Side-chain swaps in a minibinder against a CdvA-like coiled-coil protein

The target is an archaeal CdvA-like coiled-coil domain-containing protein, possibly a single domain of it.

Target sequence: MSEVAIDKVVTEINGFRQRLAMLKEEYTRANRAMADKMAQLGENLTRRVRDLRDQVTNAPQNLLGLESRFMSGDIPEQEYKSTREEYRNQLQTNLRSIDEIRSLLMVMSQLEMRPGTGGSSAGQGGMAPRPSPTD

Starting binder: DSSEKARKYIKELNDHLNKVRKAKTAKEAIKEIEKAQDALQKLIDEADDNDLLKAIAKALLGLVKPKKKLIKMRDEMMKRAQ

Backbone model:
Amino acid sequence: MSEVAIDKVVTEINGFRQRLAMLKEEYTRANRAMADKMAQLGENLTRRVRDLRDQVTNAPQNLLGLESRFMSGDIPEQEYKSTREEYRNQLQTNLRSIDEIRSLLMVMSQLEMRPGTGGSSAGQGGMAPRPSPTD
Amino acid sequence: DSSEKARKYIKELNDHLNKVRKAKTAKEAIKEIEKAQDALQKLIDEADDNDLLKAIAKALLGLVKPKKKLIKMRDEMMKRAQ
Repeated sequence: MSEVAIDKVVTEINGFRQRLAMLKEEYTRANRAMADKMAQLGENLTRRVRDLRDQVTNAPQNLLGLESRFMSGDIPEQEYKSTREEYRNQLQTNLRSIDEIRSLLMVMSQLEMRPGTGGSSAGQGGMAPRPSPTD
Repeated sequence: DSSEKARKYIKELNDHLNKVRKAKTAKEAIKEIEKAQDALQKLIDEADDNDLLKAIAKALLGLVKPKKKLIKMRDEMMKRAQ
């Protein structure tokens, strides 16, 4: 094999190594970007569930207020019935949304559980950030 | 009815993503993630009058698509490292 042919092979090997290094960097960057987007979505969904739960918790008080106004004659029967149905529909919608968002949060957890995903790693269950001298 | 169908598609999505995690080959993982994409599309279609669910499902579809690309990139890196 000539000296020129050897030099060409070395050049090709170095080109391959450089392209592999660029691919590894791109992969790392894409993983981080994905982990950031997942964390942001997860935070938004968790906050949305909290807000929906607060609305559900307030529903009995809102209904009692509506019944008090009707019994004191402050609103007519047709308005009472219409508003009561609106409250009932809102409650059902909020309860459904809570269930659906909770299920989708589980889906996000499945998407994160691959080795090397951002927020967790295999074997992290008690090691790196905690002071665990007896582990 | 439509809530029941939504729960069905969410379960299908979760099942397929679990299979992606357990996949032994990149080809198997890609097959299962494409099925997860199909389940997400069905969820989007079922959520026609549920704007919140539709928006979340579209956001998840935007995460699943680049996940497929990441699986392909990882497979390519592993083959080149040999």

All structures and binding outcomes below come from computation, and none has been measured.

Variant 1. The swap P66G replaces a proline in the binder's third helix that has no steady contact with the target. The variant ranks better and becomes the incumbent, the design that subsequent swaps build on. Gly66 only grazes the target's Met34, so contacts explain little. Proline interrupts helical hydrogen bonding, and removing it may let the helix settle more comfortably.

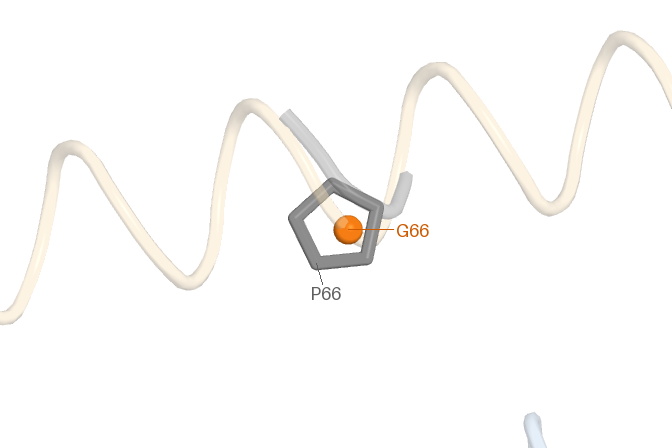
Position 66 in P66G, with no target residue near enough to draw; close-ups show old side chains in gray, new ones in orange and target residues in blue. Only one of the repeated predictions is pictured each time, with dashes for its possible hydrogen bonds; the discussion ignores those that don't recur across predictions.

Variant 2. R74Q changes a third-helix arginine that lies against the target's Tyr27, close to the like charge of its Arg114. The predicted effect is strongly negative, and Arg74 stays. Glutamine hardly reaches Tyr27, and the binder shifts its pose. Covering the aromatic ring with a long side chain apparently matters more than relieving the repulsion.

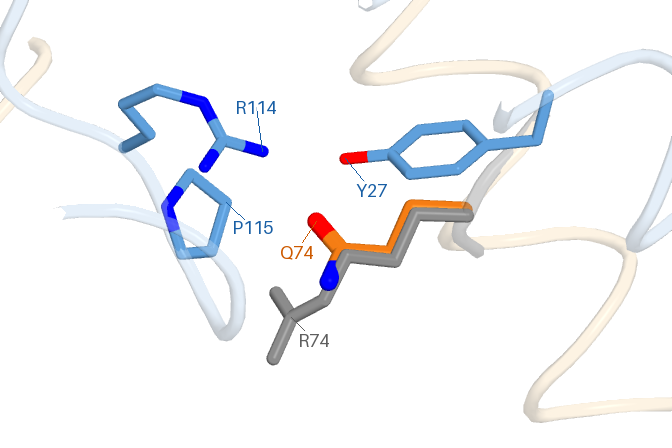
R74Q beside target residues Tyr27, Arg114 and Pro115.

Variant 3. L52V shortens a leucine early in the third helix that touches the target's Arg48 and Ile101. The swap is predicted to be harmless but brings no gain, so it is not kept. Valine holds Arg48 and loses Ile101, suggesting that leucine's extra reach contributes little.

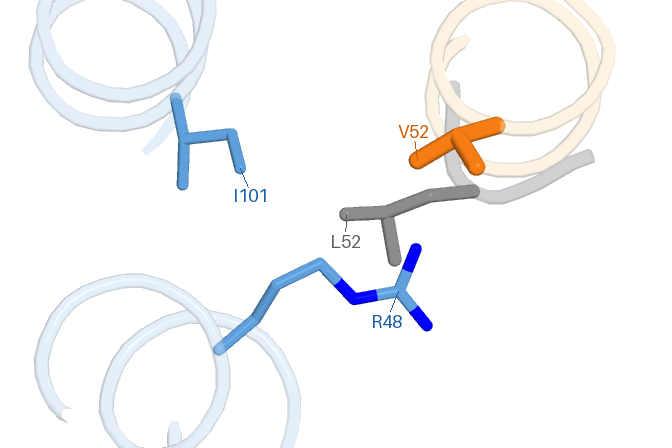
L52V with the target's Arg48 and Ile101.

Variant 4. A59L enlarges a third-helix alanine resting on the target's Leu41. This variant ranks far worse than the incumbent. Leucine still meets Leu41, but the binder's distant Arg21 loses the target's Met113. The helices probably approach closely here, so added bulk disturbs the fit elsewhere.

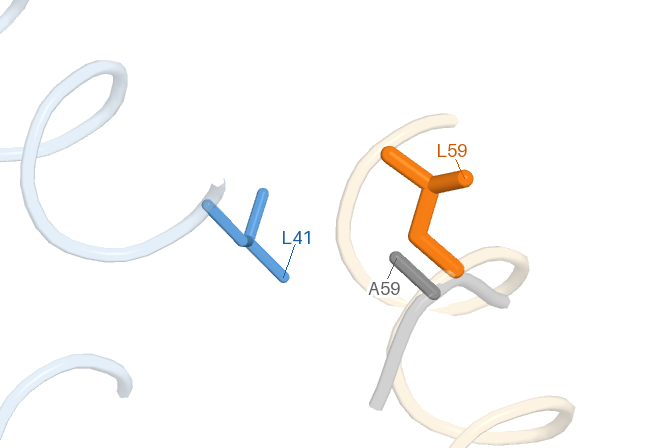
A59L next to the target's Leu41.

Variant 5. R21Q removes the charge from a first-helix residue that leans on Met113, in a target loop. The predicted effect is neutral, and the incumbent stands. Glutamine preserves the contact and adds a hydrogen bond to the Met113 backbone. That bond may merely replace one with water, leaving no net benefit.

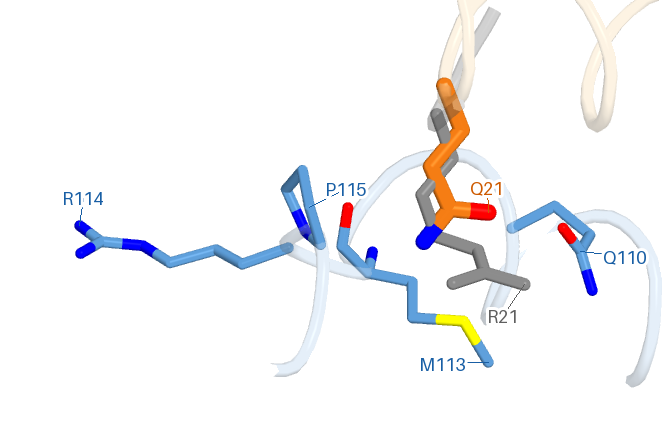
R21Q near target residues Gln110, Met113, Arg114 and Pro115.

Variant 6. N18D, A59Q and L63R are made together. The binder's Asn18 skims the target's Gln110, Ala59 meets Leu41, and Leu63 nestles among Met34, Lys37 and Met38. The combination is predicted to be very harmful and is dropped. No reliable bound arrangement emerges, and no swap can be singled out. Glutamine may crowd position 59, as leucine seemed to, while arginine brings charge to a greasy patch beside a lysine.

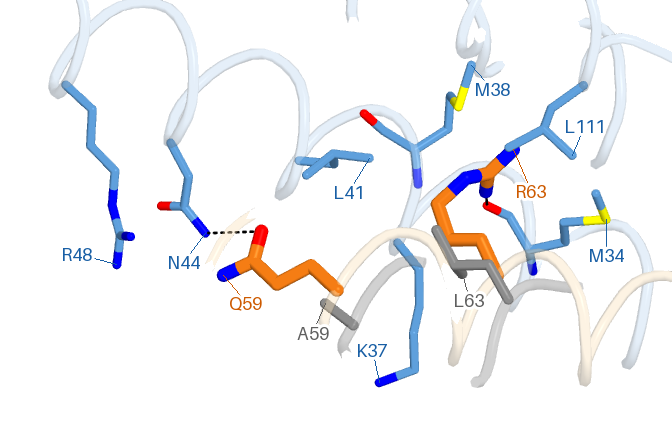
L63R and A59Q with the target's Met34, Lys37, Met38, Leu41, Asn44, Arg48 and Leu111.

Variant 7. L70Y puts an aromatic ring in place of a third-helix leucine surrounded by the target's Tyr27, Ala30, Asn31 and Met34. The variant ranks much worse, so Leu70 remains. The model cannot place this binder with confidence. A site that suits leucine may be too tight for a rigid ring with a hydroxyl tip.

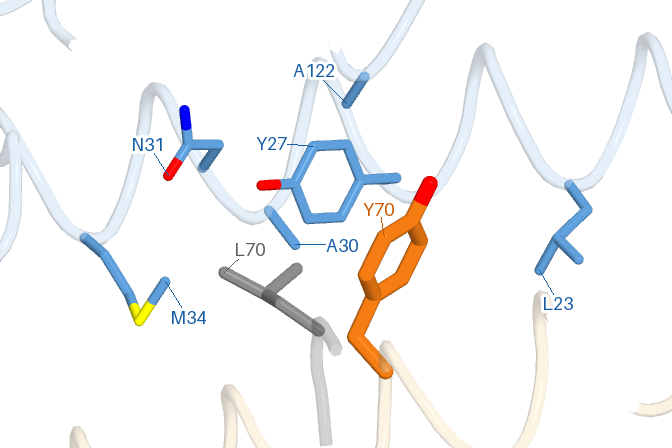
L70Y among target residues including Tyr27, Ala30, Asn31 and Met34.

Variant 8. At the end of the third helix, A81E replaces an alanine that just brushes the target's Leu20. The swap is predicted to be helpful, and this variant is the new incumbent. Glutamate lies along Leu20 and forms a salt bridge with the target's Lys24. It likely suits this edge by offering a nonpolar stem to one neighbor and an opposite charge to the other.

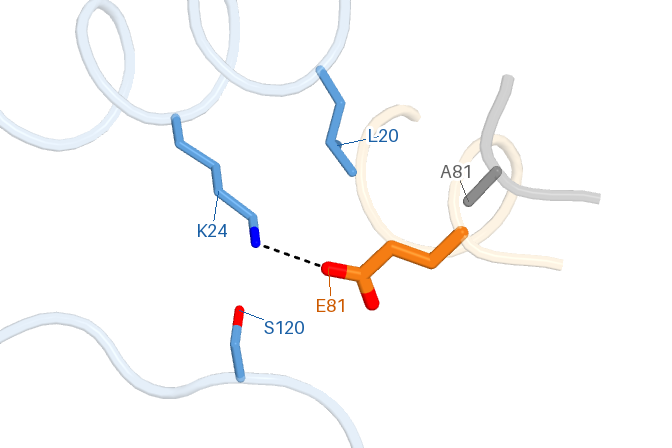
A81E with the target's Leu20, Lys24 and Ser120.

Variant 9. I56S substitutes a small polar residue for a third-helix isoleucine lodged among the target's Leu45, Ile101 and Leu104. The predicted effect is sharply negative, and the swap is not adopted here. The binder has no dependable pose. With the neighboring side chains unchanged, serine presumably leaves this hydrophobic patch poorly covered.

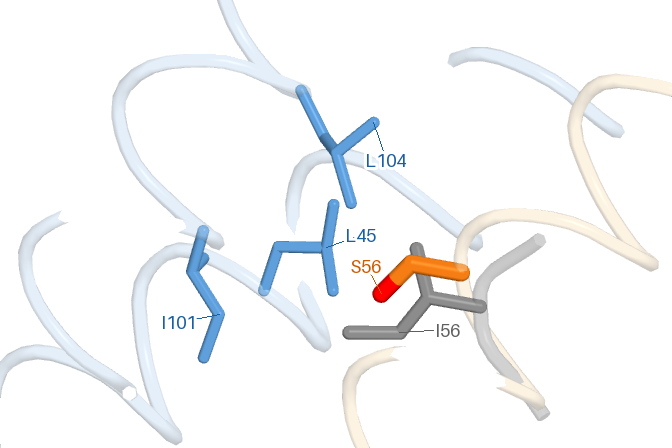
I56S, overlaid on the incumbent's pose, with the target's Leu45, Ile101 and Leu104.

Variant 10. L53Y enlarges a third-helix leucine that contacts the target's Glu100. It ranks worse, leaving the incumbent in place. Tyrosine keeps Glu100 and reaches the target's Leu104, which the binder's Ile10 now loses, while the binder's Leu60 gains the target's Val107. The ring seems to displace an existing contact, offsetting whatever it adds.

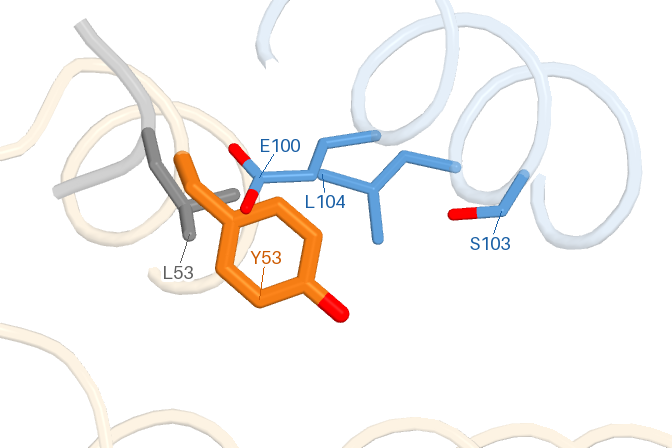
L53Y beside the target's Glu100, Ser103 and Leu104.

Variant 11. A6Y, N14F and L17Y add aromatic rings along the first helix. The binder's Ala6 lightly touches the target's Glu100, Asn14 skims Met106, Val107 and Gln110, and Leu17 sits against Gln110 and Leu111. Together the swaps are predicted to be very harmful, and none is kept. Tyr6 meets Glu100, Phe14 covers Val107 and Gln110, and Tyr17 retains only Leu111. On the third helix, Leu60 loses the target's Leu41 and Lys67 loses its Leu111. The combined bulk may prop that helix away, though the individual shares are unknown.

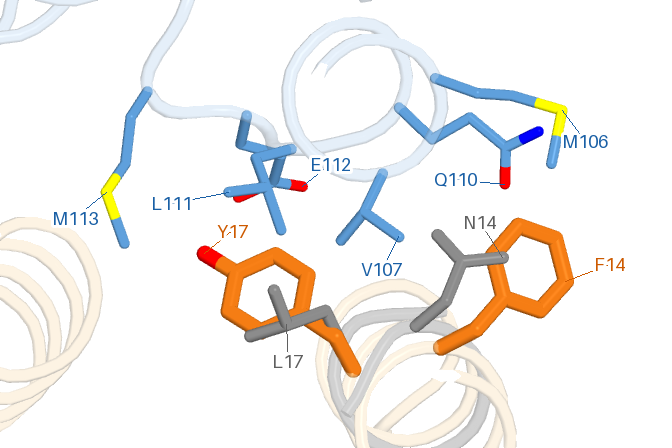
L17Y and N14F near target residues including Val107, Gln110 and Leu111.

Variant 12. L63F changes the binder leucine held by the target's Met34, Lys37 and Met38. The predicted effect is negative, and Leu63 stays. Phenylalanine trades Met34 for Leu41, while the binder's Ala59 and Leu60 lose Leu41 and its Ile56 loses Ile101. Although hydrophobic, the ring probably has the wrong shape and unsettles its neighbors.

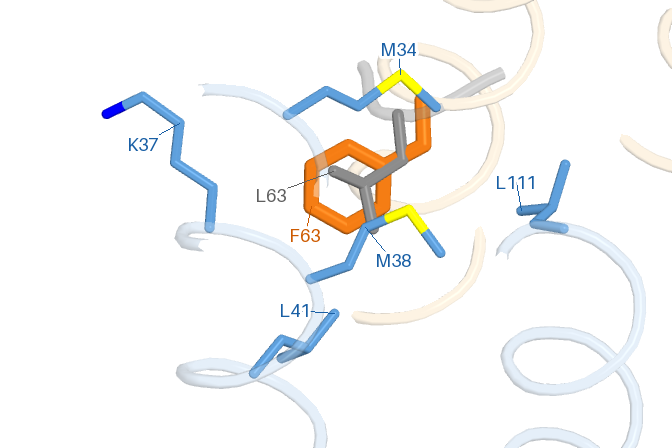
L63F with the target's Met34, Lys37, Met38, Leu41 and Leu111.

Variant 13. S3F, L17E and M73K span the first and third helices. The binder's Ser3 grazes the target's Arg96 and Glu100, Leu17 contacts Gln110 and Leu111, and Met73 lies over Glu26 and Tyr27. The variant ranks far worse and is set aside. No trustworthy pose is found. Charging two hydrophobic contact residues is a plausible cause, but the swaps cannot be separated.

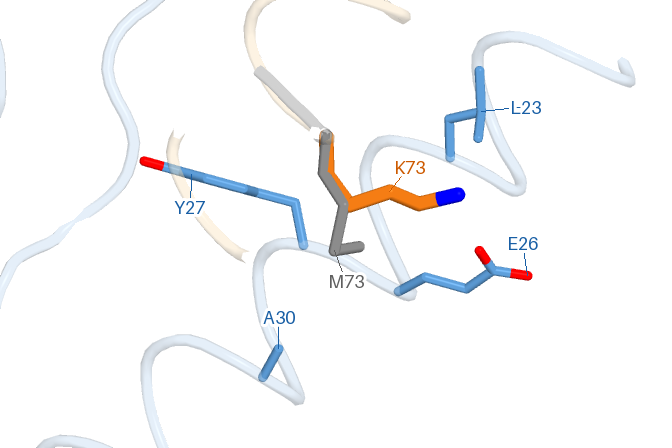
M73K, overlaid on the incumbent's pose, with the target's Leu23, Glu26, Tyr27 and Ala30.

Variant 14. R21Y, I71A and E76I are combined. The binder's Arg21 touches the target's Met113, Ile71 has no lasting target contact, and Glu76 rests on Leu23. This set is predicted to be harmful, and the incumbent is unchanged. Tyr21 and Ile76 keep the same partners and Ala71 stays clear of the target, but the binder's Glu81 slips off the target's Leu20. These small differences do not show which swap is responsible.

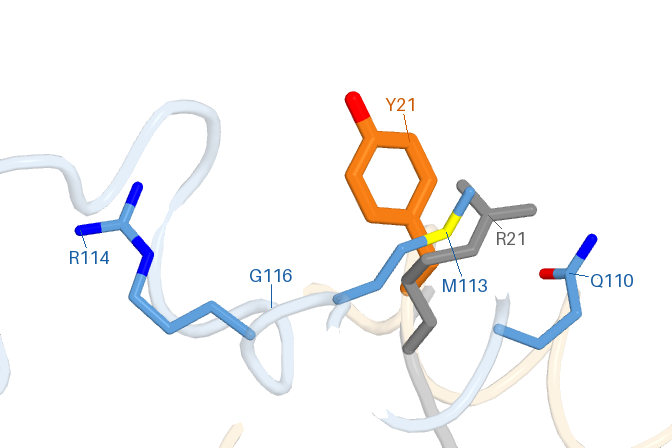
R21Y near the target's Gln110, Met113, Arg114 and Gly116.

Variant 15. A6H, L52Y and I56S alter neighboring parts of the first and third helices. The binder's Ala6 brushes the target's Glu100, Leu52 touches Arg48 and Ile101, and Ile56 sits among Leu45, Ile101 and Leu104. The variant ranks better, and all three swaps enter the incumbent. His6 rests against Glu100 and hydrogen-bonds to it. Tyr52 spreads over Leu45, Arg48 and Ile101 and hydrogen-bonds to the backbone of the target's Asn44, while Ser56 makes only faint contacts. The binder's Leu53 picks up Leu104 as its Leu60 moves from Leu104 to Val107.

Because I56S alone was so costly, one or both companion swaps evidently compensate. Tyrosine may cover the surface that isoleucine vacates, with serine making room, but neither new ring is tested alone.

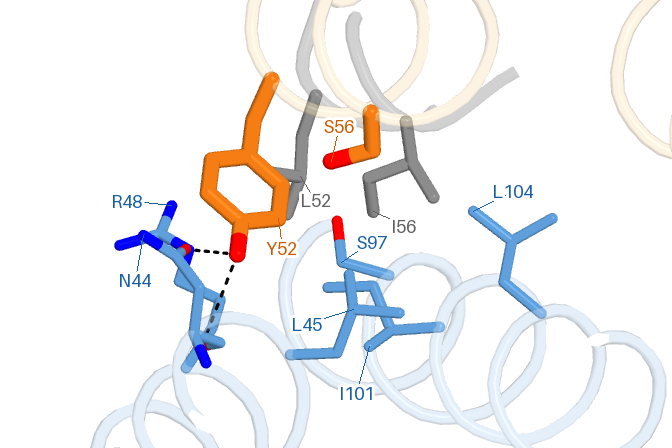
L52Y and I56S with the target's Asn44, Leu45, Arg48, Ser97, Ile101 and Leu104.

Variant 16. L60R replaces a third-helix leucine that now contacts the target's Val107. The predicted effect is strongly negative, and Leu60 is retained. The model gives no convincing complex, probably because arginine would bury a charge amid hydrophobic side chains.

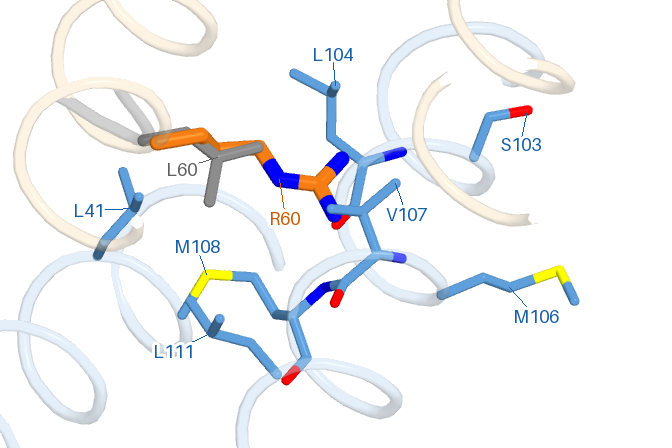
L60R, overlaid on the incumbent's pose, among target residues including Leu41, Leu104, Val107 and Met108.

The best design overall is variant 15, carrying A6H, L52Y, I56S, P66G and A81E. It ranks far better than the starting binder, and its interface is predicted with confidence.

Final binder: DSSEKHRKYIKELNDHLNKVRKAKTAKEAIKEIEKAQDALQKLIDEADDNDYLKASAKALLGLVKGKKKLIKMRDEMMKREQ

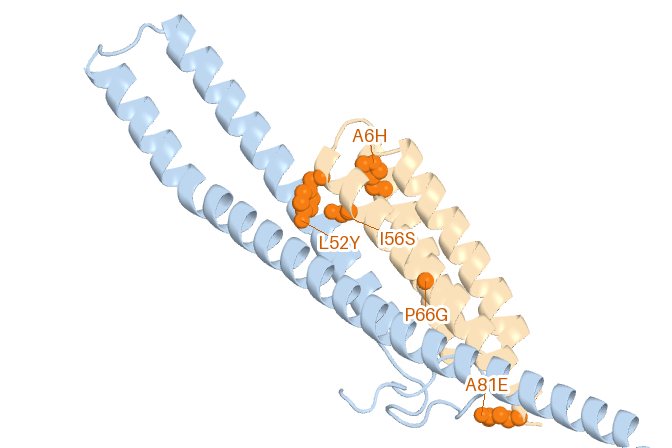
The final complex, with the target in pale blue, the binder in pale orange and side chains that differ from the start as orange spheres.

The predictions favor a long, largely hydrophobic contact along the binder's third helix: leucines at 53, 60, 63 and 70, a small alanine at 59 facing the target's Leu41, and glycine over proline at 66. Arg74 is preferred against the target's Tyr27, and the binder's Met73 and Met77 also flank that ring. On the first helix, Ile10, Leu13 and Leu17 cover the target's stretch from Ser103 to Leu111, while position 21 accepts arginine or glutamine.

The target's Leu45 and Ile101 appear to need a substantial hydrophobic partner, either the binder's Ile56 or Tyr52 in combination with Ser56 and His6. Polar partners are favored toward the ends of the interface, with Glu81 facing the target's Lys24 and, as part of that combination, His6 facing its Glu100. The predictions argue against extra bulk at 59, aromatic rings at 53, 63 or 70, several added rings along the first helix, charge in the hydrophobic center, and shrinking position 56 without compensation.